Side-chain changes in a minibinder against a Bacillus phage head-tail adaptor

The site on this Bacillus phage head-tail adaptor mixes two kinds of chemistry. Aromatic and aliphatic side chains lie among arginines and a lysine on a surface of strands and loops, so a binder has to cover nonpolar patches while accommodating the positive charges beside them. All structures and outcomes here come from computed models of the complex, not from measurement.

Target sequence: MAIERHRKTYNDGFVSVIEKKTIRNATKKVIGYENVEIIKLRFAELSCREMDMQLVNSVGKQLDRKIETLYAPIFKRKDVDNLTLKLRGVSYSIIKADRFQNSMYFYLQKVGGLDDTERTD

Starting binder, 94 residues: GSVRFRLNLRQLERLAELVRENAPRFADPEAAQGEANNLALLAENFRADLEADPALAGEEGAEVELEIPMSEEEWGVPGKSPEDIFRRLYEAAQ

Here is the predicted structure of the unmutated complex.
């Protein structure tokens, strides 16, 4: 007996979730950082809709990609500000991550790819 | 291409194990590890669904249907199609 005829598939490749971890000495002083891949997941790329862009623009950021993965319990214990997603050789910061049921939705901005008007070079 | 499988919870858990154990044999072993992670998460979610739904709680034969993409870059083994490899693993999970 089948519960579902078809489950959602994540057929657009794999994304690596990378955590920036703070290295501290015995007195808890920050002495460095390291980047560690905490999980690799399949993802599905989603269209960036006008509503998505409006939401992202309202916080002063640019939406470069929107993806969906399965929810992983490790995300419960992680601060998304310390996470970087790498897919197809490009690194992305997380603008926003939403859980819905068994899925995660990531709104991504390319690291170092923005034309940042705050630069004075 | 892609292949479709119908699996109960035990079979899905076993498939995840088999993909992980066989990951070094694929063209891209890290991609195979990622697939094994994905299958394990699907199994965890399926278990949670079965436990949360009283209509399904006693359903020994409850199944999900999966569709897995078959990419030569990720799954290729010399002389074998990705579909044949996954079909063998699916059969071993029965």
């Amino acid at each position: 007996m089948a519960i579902e005829r078809h489950r959602k598939t994540y057929n657009d490749g794999f994304v690596s979730v990378i955590e920036k971890k703070t290295i501290r000495n015995a007195t808890k002083k920050v002495i460095g950082y390291e980047n560690v891949e905490i999980i690799k997941l399949r993802f599905a790329e989603l269209s960036c809709r006008e509503m998505d862009m409006q939401l992202v623009n309202s916080v002063g950021k640019q939406l470069d990609r929107k993806i969906e993965t399965l929810y992983a319990p490790i995300f419960k214990r992680k601060d998304v500000d310390n996470l970087t997603l790498k897919l197809r050789g490009v690194s992305y910061s997380i603008i926003k991550a939403d859980r819905f049921q068994n899925s995660m939705y990531f709104y991504l901005q390319k690291v170092g790819g923005l034309d940042d008007t705050e630069r004075t070079d | 291409g892609s292949v479709r499988f119908r699996l109960n919870l035990r079979q899905l858990e076993r498939l995840a194990e088999l993909v992980r154990e066989n990951a070094p044999r694929f063209a891209d072993p890290e991609a195979a590890q990622g697939e094994a992670n994905n299958l394990a998460l699907l199994a965890e979610n399926f278990r949670a669904d079965l436990e949360a739904d009283p209509a399904l709680a006693g359903e020994e034969g409850a199944e999900v249907e999966l569709e897995i993409p078959m990419s030569e870059e990720e799954w290729g083994v010399p002389g074998k199609s990705p579909e044949d490899i996954f079909r063998r693993l699916y059969e071993a999970a029965q």

The binder meets the site mainly through helix 2, with help from strand 2 and nearby loops. Each step is compared with the working design, meaning the best variant so far.

1. E59Y/A62K changes two binder loop residues: E59 grazes target M1, and A62 grazes target M1 and I3. The variant is about level by the score, and neither change is kept. K62 now rests against target I3, Y59 finds no lasting partner, and binder F46 and D49 pick up target H6. These extra contacts near the target's N terminus seem to bring little net benefit.

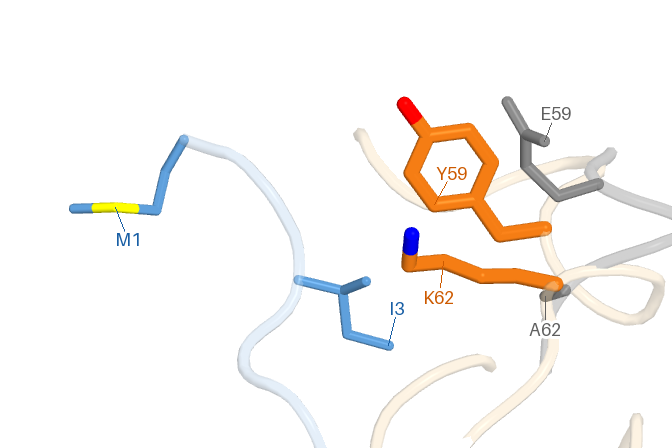
A62K and E59Y near target M1 and I3, with old side chains gray, new ones orange and target residues blue. These views use one predicted model apiece and draw its polar contacts as dashes; some don't hold up in repeat predictions, and the text doesn't count them.

2. A62G/E74D trims the same alanine and shortens binder E74, a loop residue that lies against target F14 and forms a salt bridge with target R42. The pair is predicted to bind better and becomes the working design. G62 makes no stable contact, whereas D74 keeps both partners and adds a hydrogen bond to the backbone of target G13. Binder E73 also pairs with target R88. The shorter acid may seat the loop better, though this step cannot separate the two changes.

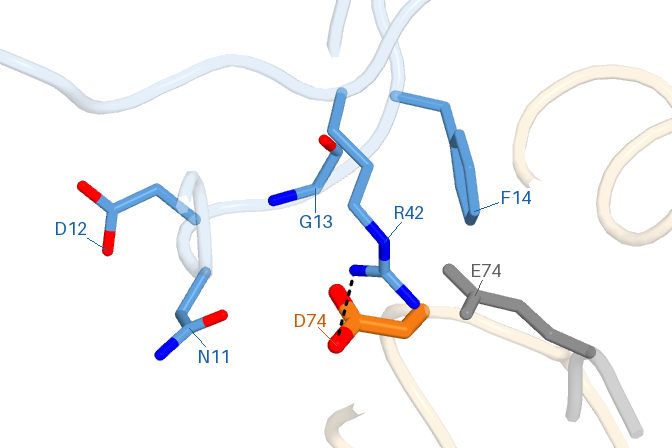
E74D beside target G13, F14 and R42, with the old binder overlaid on the new pose.

3. N38F/D74E puts a ring on helix 2, where binder N38 leans on target R42, and lengthens the acid that contacts target G13, F14 and R42. This is a far poorer predicted binder and is dropped. The model gives no reliable placement, so crowding by the phenylalanine is only a guess.

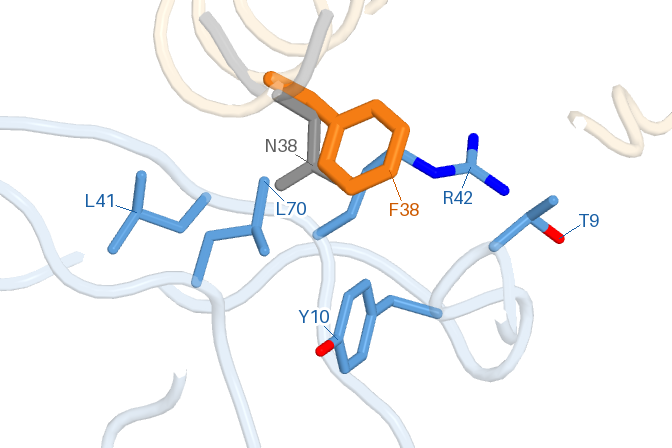
N38F with target Y10, L41, R42 and L70.

4. N38D/L41V alters two helix 2 residues: binder N38, against target R42, and binder L41, against target L70 and A72. The variant is far inferior by the score and is set aside. With no dependable pose, there are no new contacts to read. An acid near arginine sounds attractive, but here it either hurts or cannot make up for valine's shorter reach.

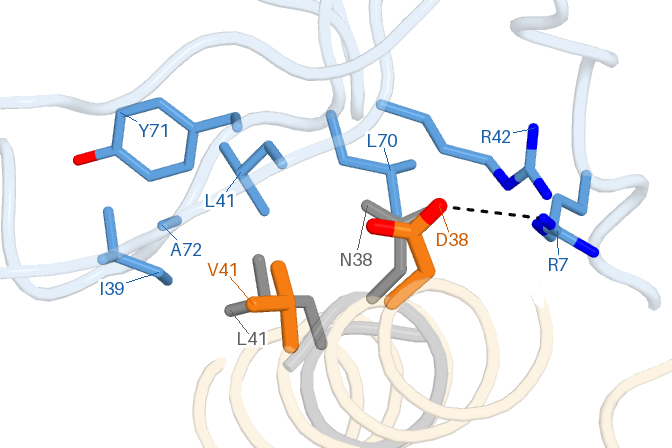
Binder L41V and N38D near target R42, L70 and A72.

5. G34Q/N38F enlarges binder G34, which skims target F14 and K40 from helix 2, along with the asparagine against target R42. Predicted binding is much worse, and the working design stands. The binder again has no trustworthy position, perhaps because this helix face lacks room for the added bulk.

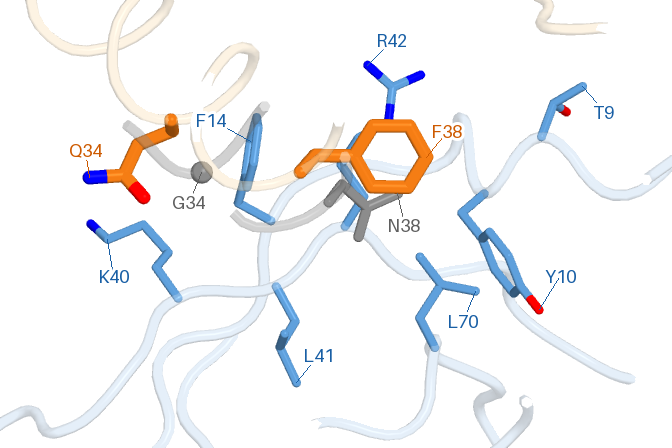
N38F and G34Q with target F14, K40, R42 and L70.

6. E30L/L41R replaces binder E30, a helix 2 acid close to the like-charged target E37, and the leucine covering target L70 and A72. The result is a much poorer predicted binder and is discarded. No convincing pose emerges. Putting a charge on a nonpolar patch plausibly costs more than relieving the repulsion gains, although neither change is tested alone.

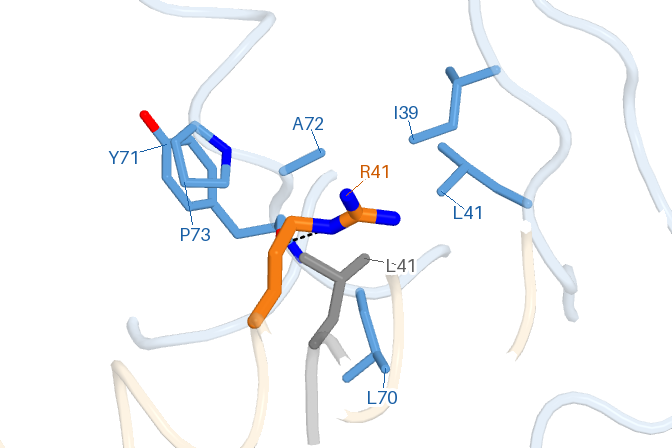
Binder L41R near target I39, L41, L70 and A72.

7. G62I gives a branched side chain to a binder loop glycine that has no regular target partner. It is inferior by the score, so glycine stays. I62 reaches target R7 and the pose shifts. Binder E30 gains target K40 and binder E65 gains target T9 and N11, but binder P69 leaves target N11 and R42, and the bridge from binder E73 to target R88 breaks. The new contacts appear to be worth less than those they displace.

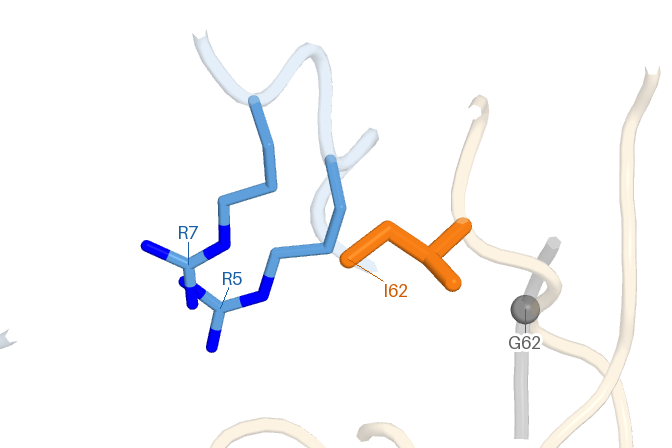
G62I near target R5 and R7, with the old binder overlaid on the new pose.

8. D49E/E67H lengthens the helix 2 acid paired with target R7 and replaces a strand 2 glutamate that brushes target T9 and N11. The variant is superior by the score, and both changes carry forward. In this model, binder E49 only grazes target N102 and binder H67 only grazes target T9, so the contacts do not explain the gain.

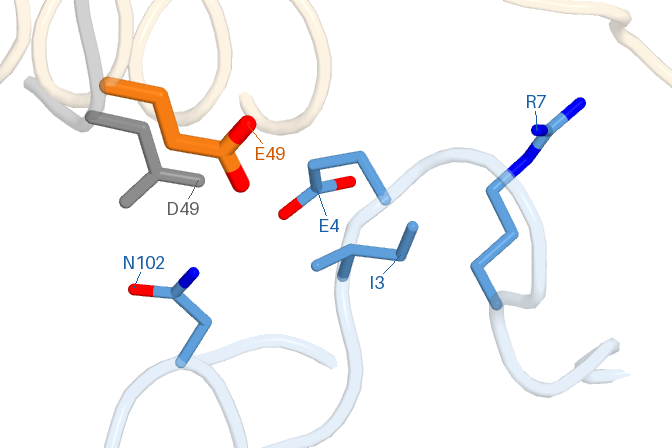
D49E with target R7 and N102.

9. D74E adds a methylene to the binder's loop aspartate, which now lies on target F14 and bridges to target R42 and R88. It is predicted to bind worse and is not kept. E74 retains just a glancing contact with F14. Since the charge is unchanged, the placement of the carboxylate probably matters, which supports a role for D74 in step 2.

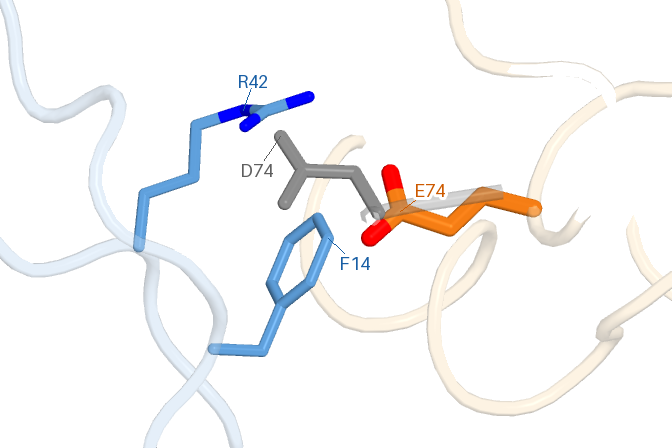
D74E beside target F14 and R42, with the old binder overlaid on the new pose.

10. G34D/D74E combines that same change with an acid at the helix glycine skimming target F14 and K40. This variant is far inferior by the score and is dropped. D34 contacts both and forms a salt bridge with K40, while E74 hardly reaches target R42. Binder N38 and L42 gain contacts, but binder A31 loses target F14 and binder N37 loses target I39 and the K40 backbone. A side chain at position 34 seems to disturb how the helix sits.

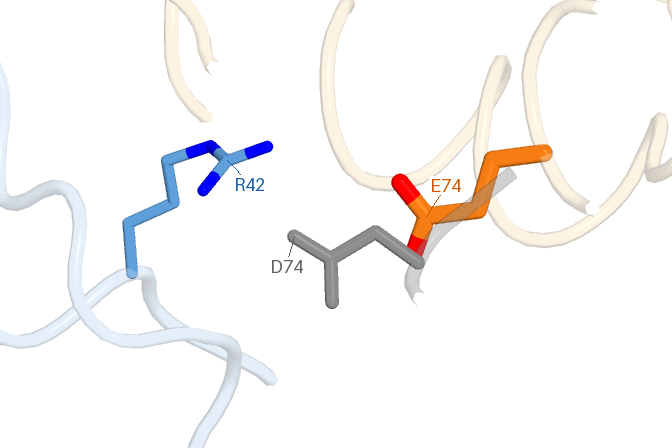
D74E and target R42, with the old binder superimposed on the new pose.

11. L66A/P69W changes strand 2, where binder L66 has no consistent target contact and binder P69 rests on target N11 and R42. The pair makes a much poorer predicted binder and is set aside. W69 lies against N11 and makes backbone hydrogen bonds to both target residues, but binder D74 loses its bridge to R42. That loss may be responsible, or removing the leucine may loosen the binder's own fold.

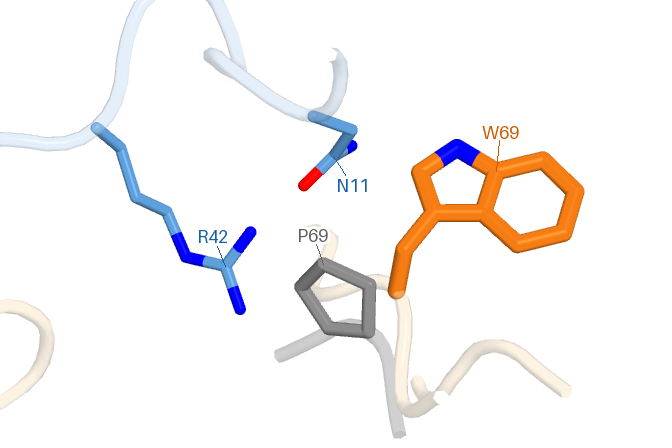
P69W beside target N11 and R42.

12. N38Q extends the helix 2 amide that leans on target R42. It is predicted to bind better and joins the working design. Q38 keeps that contact, hydrogen bonds to the R42 backbone and reaches target L70. The extra methylene apparently carries a neutral amide to a backbone partner, something neither phenylalanine nor aspartate offers.

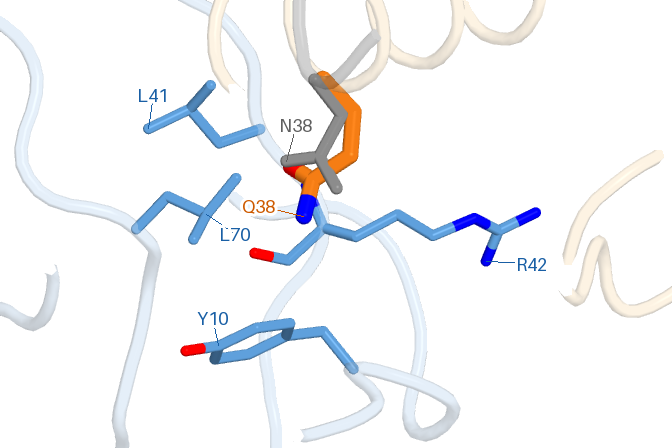
N38Q with target Y10, L41, R42 and L70.

13. D74L puts a nonpolar side chain in place of the binder aspartate, whose partner in the working design is target R42. Predicted binding is far worse, so aspartate remains. L74 only brushes target F14 and R42, suggesting that hydrophobic contact does not replace the salt bridge here.

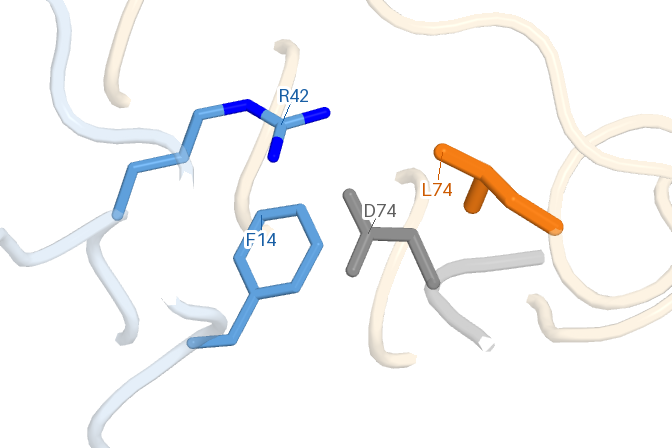
D74L near target F14 and R42, with the old binder overlaid on the new pose.

14. D74E lengthens the acid paired with target R42, this time with binder Q38 present. By the score it is far inferior, and it is discarded. E74 settles against target F14 without the bridge. Glutamate does pair with R42 in the starting design, but aspartate appears to do so more reliably.

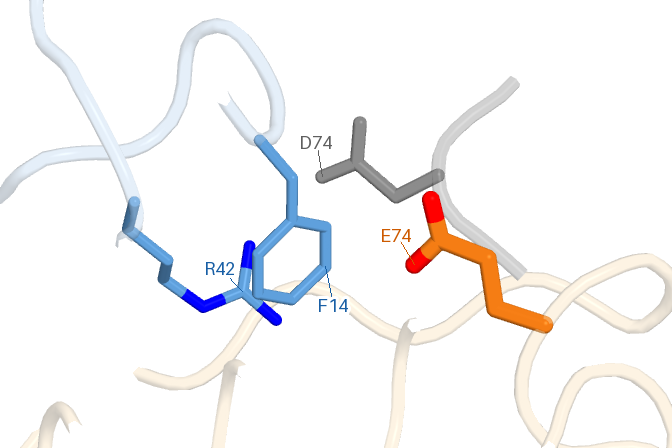
D74E with target F14 and R42, the old binder superimposed on the new pose.

15. E35M replaces a helix 2 glutamate that lies against target F14 and R42 and forms a salt bridge with the arginine. The variant is a far poorer predicted binder and is not kept. It has no reliable pose. Methionine offers similar length without charge, so the carboxylate is probably what anchors this part of the helix.

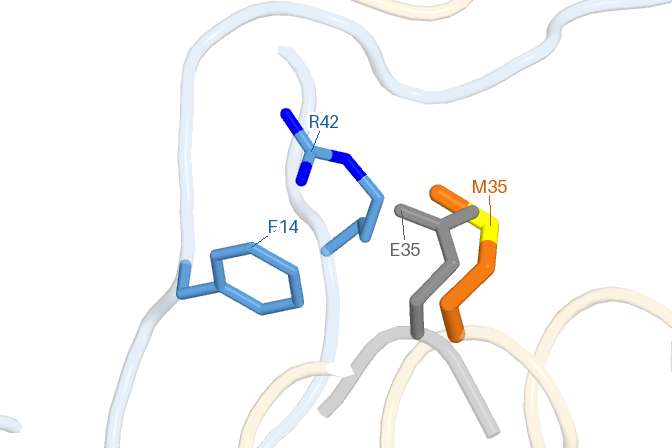
E35M beside target F14 and R42.

16. A31D places an acid on helix 2 where the binder's alanine touches target F14. It is predicted to bind worse, and alanine stays. D31 keeps that contact and gains a salt bridge with target K40, but binder D74 loses target R42. Trading one bridge for the other seems unfavorable.

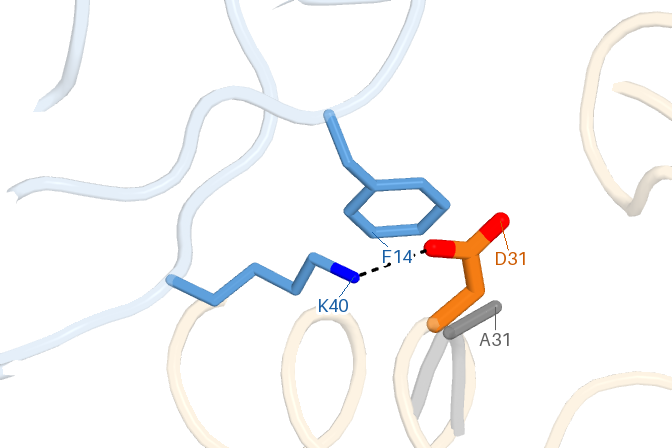
A31D near target F14 and K40.

17. A31L puts a larger nonpolar group at the same contact with target F14. The variant is much inferior by the score and is dropped. L31 touches target F14 and K40, and binder H67 hydrogen bonds to target N11, but binder N37 loses target I39. Both replacements for A31 disturb contacts elsewhere, which suggests that small size matters here.

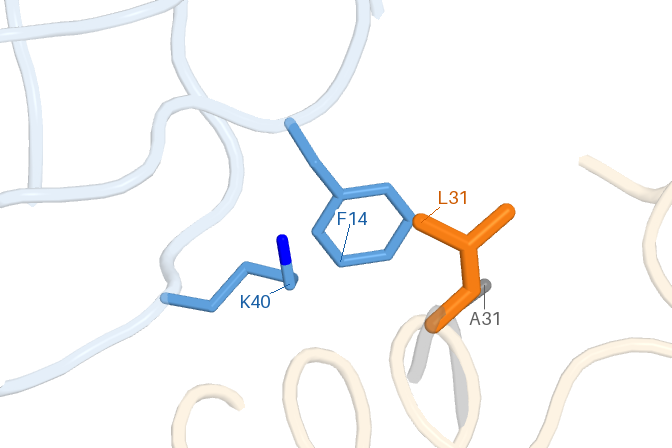
A31L near target F14 and K40.

The best design overall is the one from step 12, carrying N38Q/D49E/A62G/E67H/E74D. It is predicted to bind far better than the start, and its interface is modelled with confidence.

Final sequence: GSVRFRLNLRQLERLAELVRENAPRFADPEAAQGEANQLALLAENFRAELEADPALAGEEGGEVELHIPMSEEDWGVPGKSPEDIFRRLYEAAQ

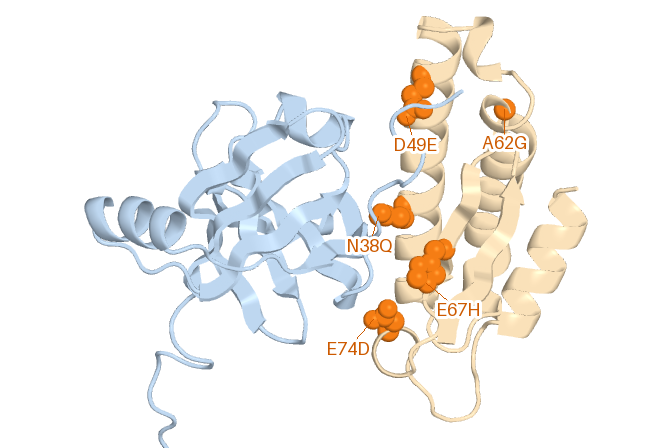
The final complex, with the target pale blue, the binder pale orange and side chains that differ from the start as orange spheres.

The predictions favor a binder organized around target F14 and R42. The arginine takes two acids, a glutamate at binder position 35 and the shorter aspartate at 74, while a glutamine at 38 bonds to its backbone. Binder A31, E35 and W75 cover F14. Binder leucines 41 and 42 cover the nonpolar patch around target L70, binder N37 holds the backbone of target K40, and binder P69 rests on target N11 and R42. In the final model, binder E49 and E73 also pair with target R7 and R88, though their individual value is untested.

The clearest things to avoid in the binder are removing the charge at 35 or 74, lengthening the acid at 74, enlarging A31 and placing isoleucine at 62. Evidence from paired changes, which is less certain, also favors keeping G34, L41, L66 and P69 and avoiding phenylalanine or aspartate at 38. Across the series, added contacts tend to lower predicted binding when they come at the expense of those already made with target I39, K40 and R42.